# Minibinder mutations against a Streptomyces NUDIX hydrolase

Target, a NUDIX hydrolase from Streptomyces: MDTDVRTRVSAYAIAVDDDRLLLARLSAASPVFAPGLWHLPGGGIDPGEQPVEALARELREETGLELSAARLPDARSYGARRHGVSWHLTALFYAVDLPRGAPVVTETDGSTDAAVWVPLADLRTSTLSPAAADAVRMLGSRSGHHE

Starting binder: SSEEKEELLKEMQKAAEEGDEEEFLYVLSALIQLLQQSNDPEDLEIYKKVEALIQEFVAKIRAQ

Predicted complex (target, then binder):
Amino acid sequence: MDTDVRTRVSAYAIAVDDDRLLLARLSAASPVFAPGLWHLPGGGIDPGEQPVEALARELREETGLELSAARLPDARSYGARRHGVSWHLTALFYAVDLPRGAPVVTETDGSTDAAVWVPLADLRTSTLSPAAADAVRMLGSRSGHHE
Amino acid sequence: SSEEKEELLKEMQKAAEEGDEEEFLYVLSALIQLLQQSNDPEDLEIYKKVEALIQEFVAKIRAQ
Repeated sequence: MDTDVRTRVSAYAIAVDDDRLLLARLSAASPVFAPGLWHLPGGGIDPGEQPVEALARELREETGLELSAARLPDARSYGARRHGVSWHLTALFYAVDLPRGAPVVTETDGSTDAAVWVPLADLRTSTLSPAAADAVRMLGSRSGHHE
Repeated sequence: SSEEKEELLKEMQKAAEEGDEEEFLYVLSALIQLLQQSNDPEDLEIYKKVEALIQEFVAKIRAQ
């Protein structure tokens, strides 16, 4: 009973275009991280979905963009405590190719209330969710960030 | 089942050692499906191993 650690697996997109990172701002409906933080597009994998299928679905809902390719760059775990329940959150971070275009949040009452391409040079870790901050560090390893 | 999860974990490890990205991702997807359908407290150890294997695999690919 007291081993009530709940698990969740989420798939997140690391999308870079023209030295900009696609970020999603957390709404008041955010279940894990504080509203107003910039997070990655993505979310939980539903029963019966493959991780890339969940990622494509979440990208459409949160950004209106269609996933064309995804590559697995890394994974991280995050501990969370919500309403007395301990969570172990496993995040799968996919480097993705998306068509060019302005993102539009298409879901209502969801955990995302804005999606924006943000120049890598403008990112501040204090405004990022822990997962988004890790993604930025992963980009630094690739040497694919700003000039 | 628990046995099926462990077998997929072994297959994932083998794919990582061989640098077989297609097989690695295929097995990862299958293992995630089993884990998402399960409420076994012992699965936490499997999640931790999956994280470690993904990190090892990425490090191996980047070293090549």

All structures and binding effects described here were computed, and none were measured.

## 1. Gln33 and Tyr47

The binder received tyrosine in place of Gln33 and valine in place of Tyr47. Gln33, in helix 2, had hydrogen-bonded to the target backbone at Gly48 and Glu49; Tyr47, in helix 3, had rested on the target's Thr7 and Val9.

The pair was expected to lower affinity, and the starting design remained the incumbent. The variant could not be placed reliably on the target. Losing either the amide or the ring could have been responsible.

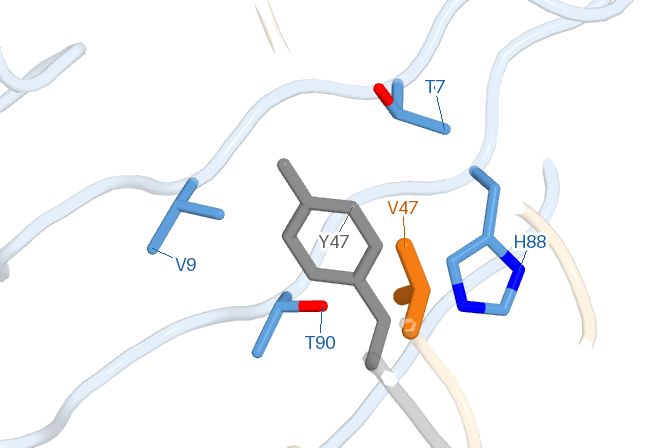
Valine in place of Tyr47 near Thr7, Val9, His88 and Thr90, with the old side chain gray, the new one orange and target residues blue. These views use one predicted model apiece and draw its polar contacts as dashes; the description keeps to bonds found in a majority of the models.

## 2. Leu44 and Glu51

This round examined threonine in place of Leu44 and leucine in place of Glu51, both in helix 3. Leu44 had touched the target's His88, while Glu51 had lain along target residues Ala75 to Ser77, hydrogen-bonding to Ser77.

Predicted binding was diminished, and both were dropped. No dependable bound structure emerged. Leucine's side chain cannot hydrogen-bond and threonine offers less nonpolar surface, so either may have contributed.

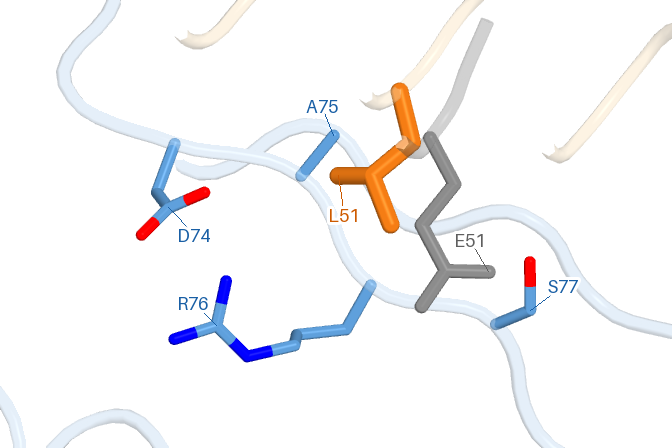
Leucine in place of Glu51, with target Asp74, Ala75, Arg76 and Ser77.

## 3. Ile54

Methionine was tried in place of Ile54, a helix 3 residue seated against the target's Leu72, Asp74 and Ala75.

The modelled interaction lost strength against the incumbent, which was retained. The variant's placement was uncertain, but a long, flexible side chain may have fitted this spot less well than a compact, branched one.

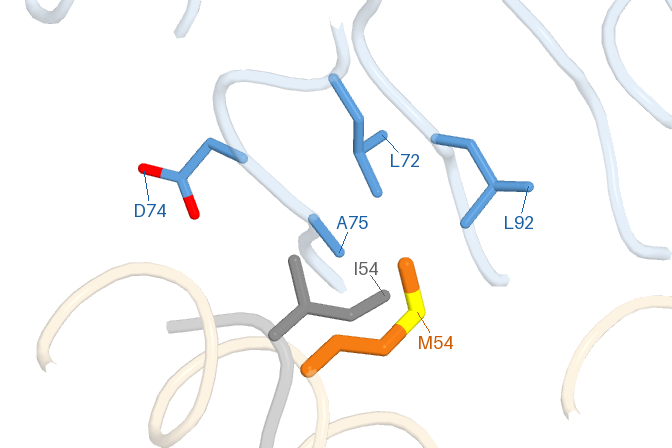
Methionine in place of Ile54, with target Leu72, Asp74, Ala75 and Leu92.

## 4. Leu25 and Ser29

Helix 2 received histidine in place of Leu25 and glycine in place of Ser29. Leu25 had touched the target's Leu72, and Ser29 had hydrogen-bonded to its Gln50.

The predicted outcome was an improvement, and this variant became the incumbent. Both new residues only brushed target Gln50, with Gly29 also grazing Pro51. However, binder Ile32 gained contact with target Ile45, and binder Gln33 reached Pro47 and hydrogen-bonded to the Asp46 backbone. The pair may have let the helix settle closer to this target loop.

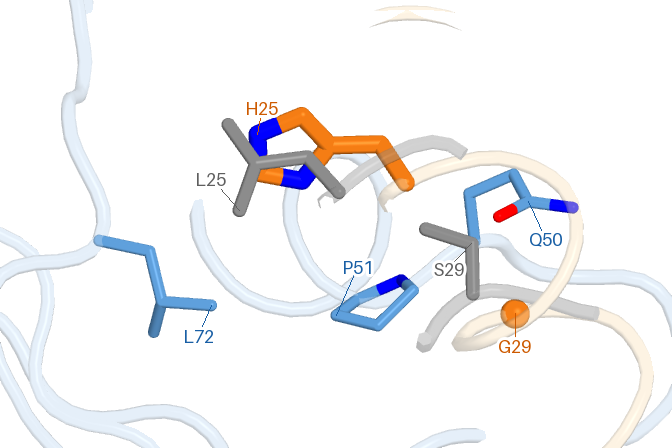
Histidine in place of Leu25 and glycine in place of Ser29, with target Gln50, Pro51 and Leu72.

## 5. Ile32 and Gln55

Valine went in place of both Ile32 and Gln55. Ile32, in helix 2, had touched the target's Val9 and Ile45; Gln55, in helix 3, had hydrogen-bonded to its Ala75 backbone.

Computed binding was impaired, and neither mutation was kept. Val32 touched only Val9, and Val55 merely grazed target Asp74. Binder Gln36 gained a hydrogen bond to the Val9 backbone, apparently too little to offset the losses.

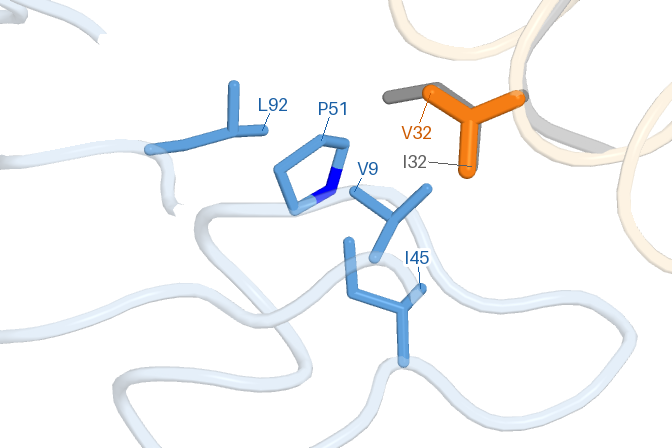
Valine in place of Ile32, with target Val9, Ile45, Pro51 and Leu92.

## 6. Gln37 and Leu44

The mutations were leucine in place of Gln37, a helix 2 residue with no lasting target contact, and lysine in place of Leu44, which had leaned on the target's His88.

Together they were expected to lower affinity sharply and were discarded. Neither new residue engaged the target steadily. Binder Gln33 also lost its hold on target Asp46 and Pro47, and binder Glu51 its bond to the Ser77 backbone, suggesting that the whole binder had shifted.

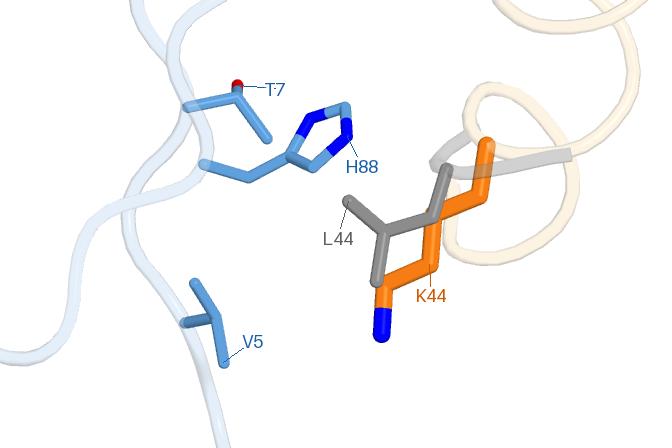
Lysine in place of Leu44, with target Val5, Thr7 and His88.

## 7. Leu44

Here glutamine in place of Leu44, the neighbor of target His88, was examined alone.

Predicted binding was diminished, so leucine stayed. Gln44 only skimmed the target's Val5, Thr7 and His88. A polar amide probably covered the histidine ring less well than leucine's branched hydrocarbon.

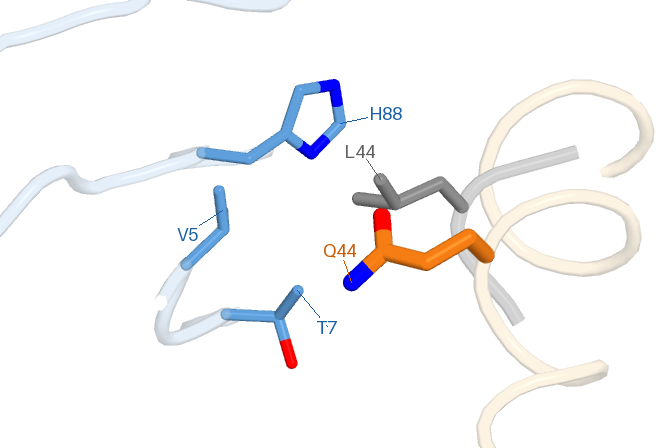
Glutamine in place of Leu44, with target Val5, Thr7 and His88.

## 8. Glu51 and Val58

Helix 3 received aspartate in place of Glu51 and glutamine in place of Val58. Glu51 had touched the target's Ala75 and Arg76 and hydrogen-bonded to Ser77; Val58 had rested on its Pro73.

The modelled interaction lost much of its strength, and the incumbent stood. No trustworthy bound arrangement was found. Aspartate may have been too short to reach Ser77, or glutamine too long and polar beside the proline.

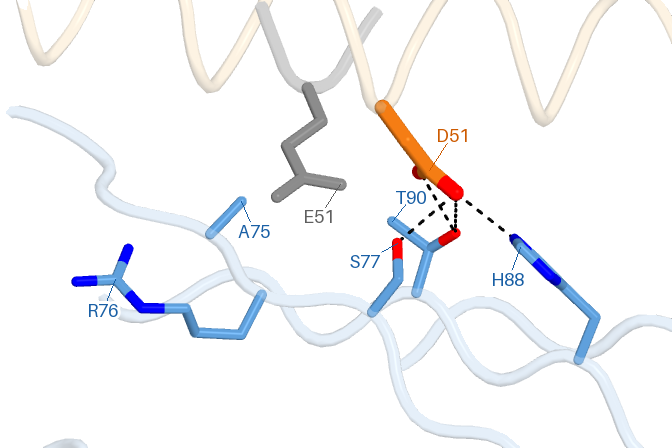
Aspartate in place of Glu51, with target Ala75, Arg76, Ser77, His88 and Thr90.

## 9. Val58

Alanine was tried in place of Val58, which had sat against the target's Pro73.

The computed outcome was an improvement, and alanine was carried forward. Ala58 still touched Pro73, so the contacts did not explain the gain. Possibly a lone methyl group let helix 3 lie more comfortably against the loop.

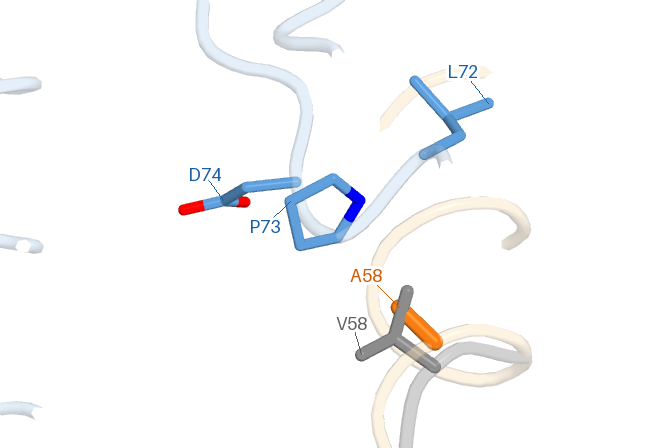
Alanine in place of Val58, with target Leu72, Pro73 and Asp74.

## 10. Glu51 and Glu56

This round combined glutamine in place of Glu51 with lysine in place of Glu56. Glu51 had touched the target's Ala75 and Arg76 and hydrogen-bonded to both the side chain and backbone of Ser77. Glu56, also in helix 3, had made no lasting target contact.

Predicted binding improved, and both joined the incumbent. Gln51 kept these contacts except the backbone bond, while Lys56 stayed clear of the target. With no new contact to explain the gain, the binder's less negative charge may have helped near target Asp74.

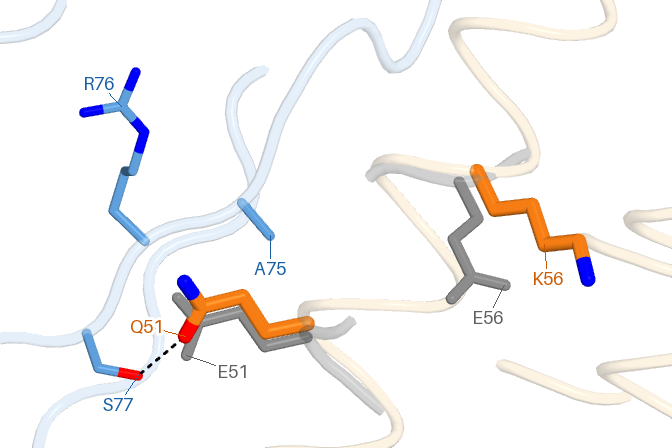
Glutamine in place of Glu51 and lysine in place of Glu56, with target Ala75, Arg76 and Ser77.

## 11. Tyr26 and Ala58

The binder received serine in place of Tyr26, which had grazed the target's Gln50 from helix 2, and leucine in place of Ala58, which had touched its Pro73.

The pair was expected to lower affinity greatly and was set aside. Ser26 still grazed Gln50, and Leu58 reached Asp74 as well as Pro73. However, binder Gln51 lost target Ala75, and binder Ile54 lost Leu72 and Asp74. Leucine's bulk may have propped helix 3 away, although a cost from serine could not be excluded.

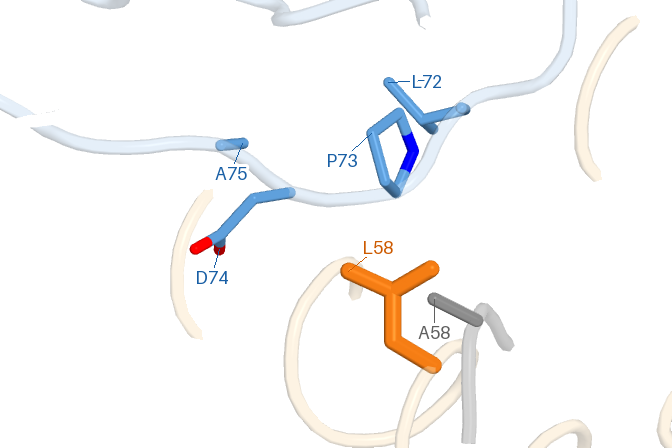
Leucine in place of Ala58, with target Leu72, Pro73, Asp74 and Ala75.

## 12. Gln55

This round examined methionine in place of Gln55, which by then hydrogen-bonded to the target's Asp74 and Ala75 backbone.

Modelled binding was greatly diminished, so glutamine stayed. Met55 lay against Asp74 without either bond, and binder Ile54 lost contact with that aspartate. The carboxylate and backbone probably needed a hydrogen-bond donor, which methionine's side chain lacks.

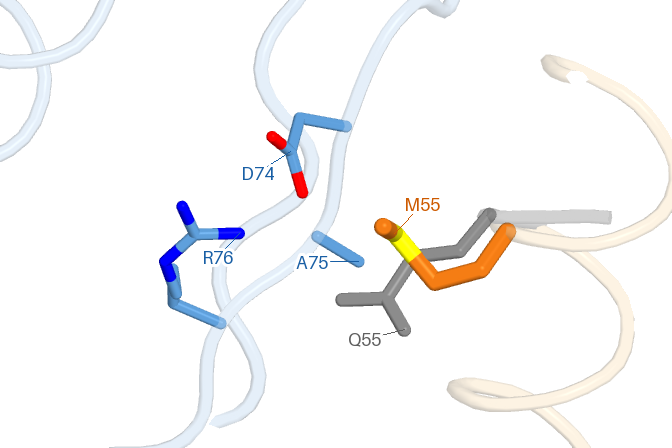
Methionine in place of Gln55, with target Asp74, Ala75 and Arg76.

## 13. Gln55 and Arg62

Helix 3 received arginine in place of Gln55 and glutamate in place of Arg62. Gln55 had bonded to the target's Asp74 and Ala75, while Arg62 had sat near the like-charged target Arg142.

The predicted interaction gained strength, making this variant the incumbent. Arg55 formed a salt bridge with Asp74 and kept the Ala75 backbone bond, despite lying near target Arg76. Glu62 made no steady contact, and binder Tyr47 gained target His88 and Thr90. The salt bridge, relief of repulsion at position 62, or both could have helped.

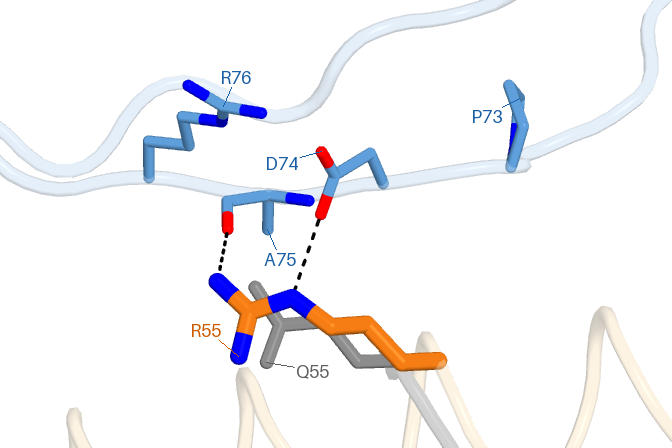
Arginine in place of Gln55, with target Pro73, Asp74, Ala75 and Arg76.

## 14. Leu44 and Tyr47

The mutations were methionine in place of Leu44 and arginine in place of Tyr47. Leu44 had touched the target's His88, and Tyr47 had spanned its Thr7, Val9, His88 and Thr90.

The computed outcome was a loss, and neither was kept. Met44 still touched His88. Arg47 retained Thr7 and His88, adding a hydrogen bond to the latter, but gave up Val9 and Thr90. The aromatic ring probably covered these strands better, though methionine may have shared the cost.

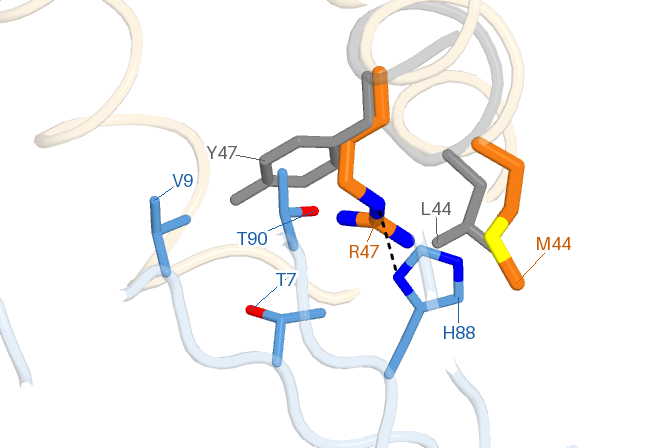
Arginine in place of Tyr47 and methionine in place of Leu44, with target Thr7, Val9, His88 and Thr90.

## 15. Leu35 and Ile54

Isoleucine went in place of Leu35, a helix 2 residue without steady target contact, and valine in place of Ile54, which had touched the target's Leu72, Asp74 and Ala75.

Predicted binding was impaired, and the incumbent held. Ile35 stayed off the target and Val54 kept the same partners, but binder Arg55 lost its bond to the Ala75 backbone. Either mutation might have nudged helix 3 out of position.

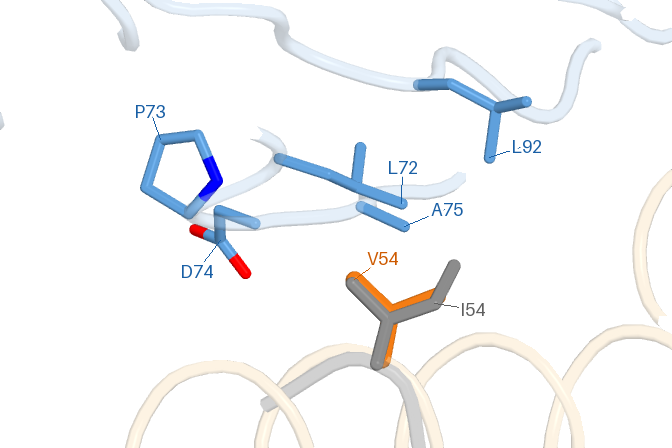
Valine in place of Ile54, with target Leu72, Pro73, Asp74, Ala75 and Leu92.

## 16. Ile32

Valine was tried alone in place of Ile32, which had touched the target's Val9 and Ile45.

It was expected to leave affinity about the same, and the incumbent kept isoleucine. Val32 held Val9 but lost Ile45, suggesting that the latter contact mattered little. This pointed to valine at position 55 as the likelier cost in round 5, although the surrounding design had since changed.

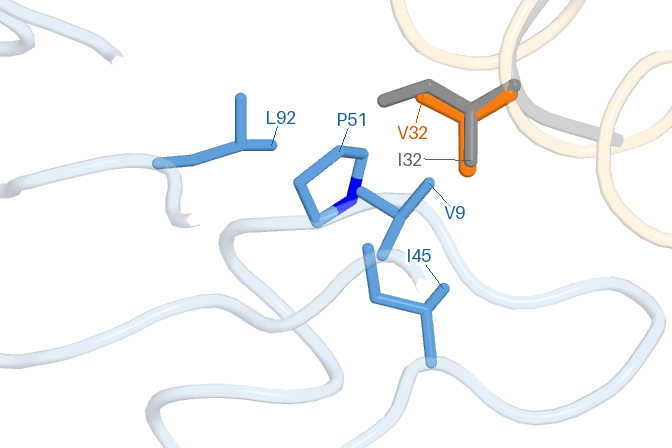
Valine in place of Ile32, with target Val9, Ile45, Pro51 and Leu92.

## The final design and what the target favored

The best design came from round 13 and carried His25, Gly29, Gln51, Arg55, Lys56, Ala58 and Glu62. It was predicted to bind far better than the starting design, with a confidently modelled interface.

Final binder: SSEEKEELLKEMQKAAEEGDEEEFHYVLGALIQLLQQSNDPEDLEIYKKVQALIRKFAAKIEAQ

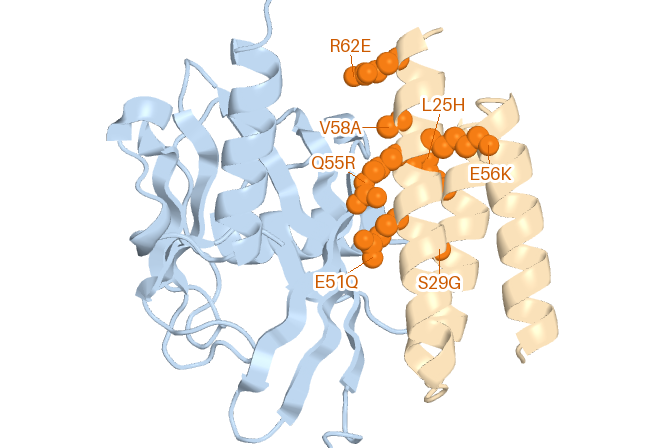
The final complex, with the target pale blue, the binder pale orange and side chains that differ from the start as orange spheres.

On binder helix 2, the predictions favored isoleucine or valine at position 32 against target Val9. Gln33 and Gln36 supplied hydrogen bonds to the backbone of the target loop from Ile45 to Glu49, though neither was varied alone. His25, which ended up against target Leu72, and Gly29 were favored as a pair.

On helix 3, the predictions favored Leu44 against target His88, Tyr47 across Thr7, Val9, His88 and Thr90, and Ile54 beside Leu72, Asp74 and Ala75. Position 51 did best with a polar side chain long enough to reach target Ser77, position 55 with a hydrogen-bond donor for Asp74 and the Ala75 backbone, and position 58 with a small residue against Pro73.

The clearest things to avoid, as predicted from single mutations, were glutamine at 44 and methionine at 54 or 55. Paired mutations also argued, less directly, against bulk at 58, leucine or aspartate at 51, and loss of the ring at 47.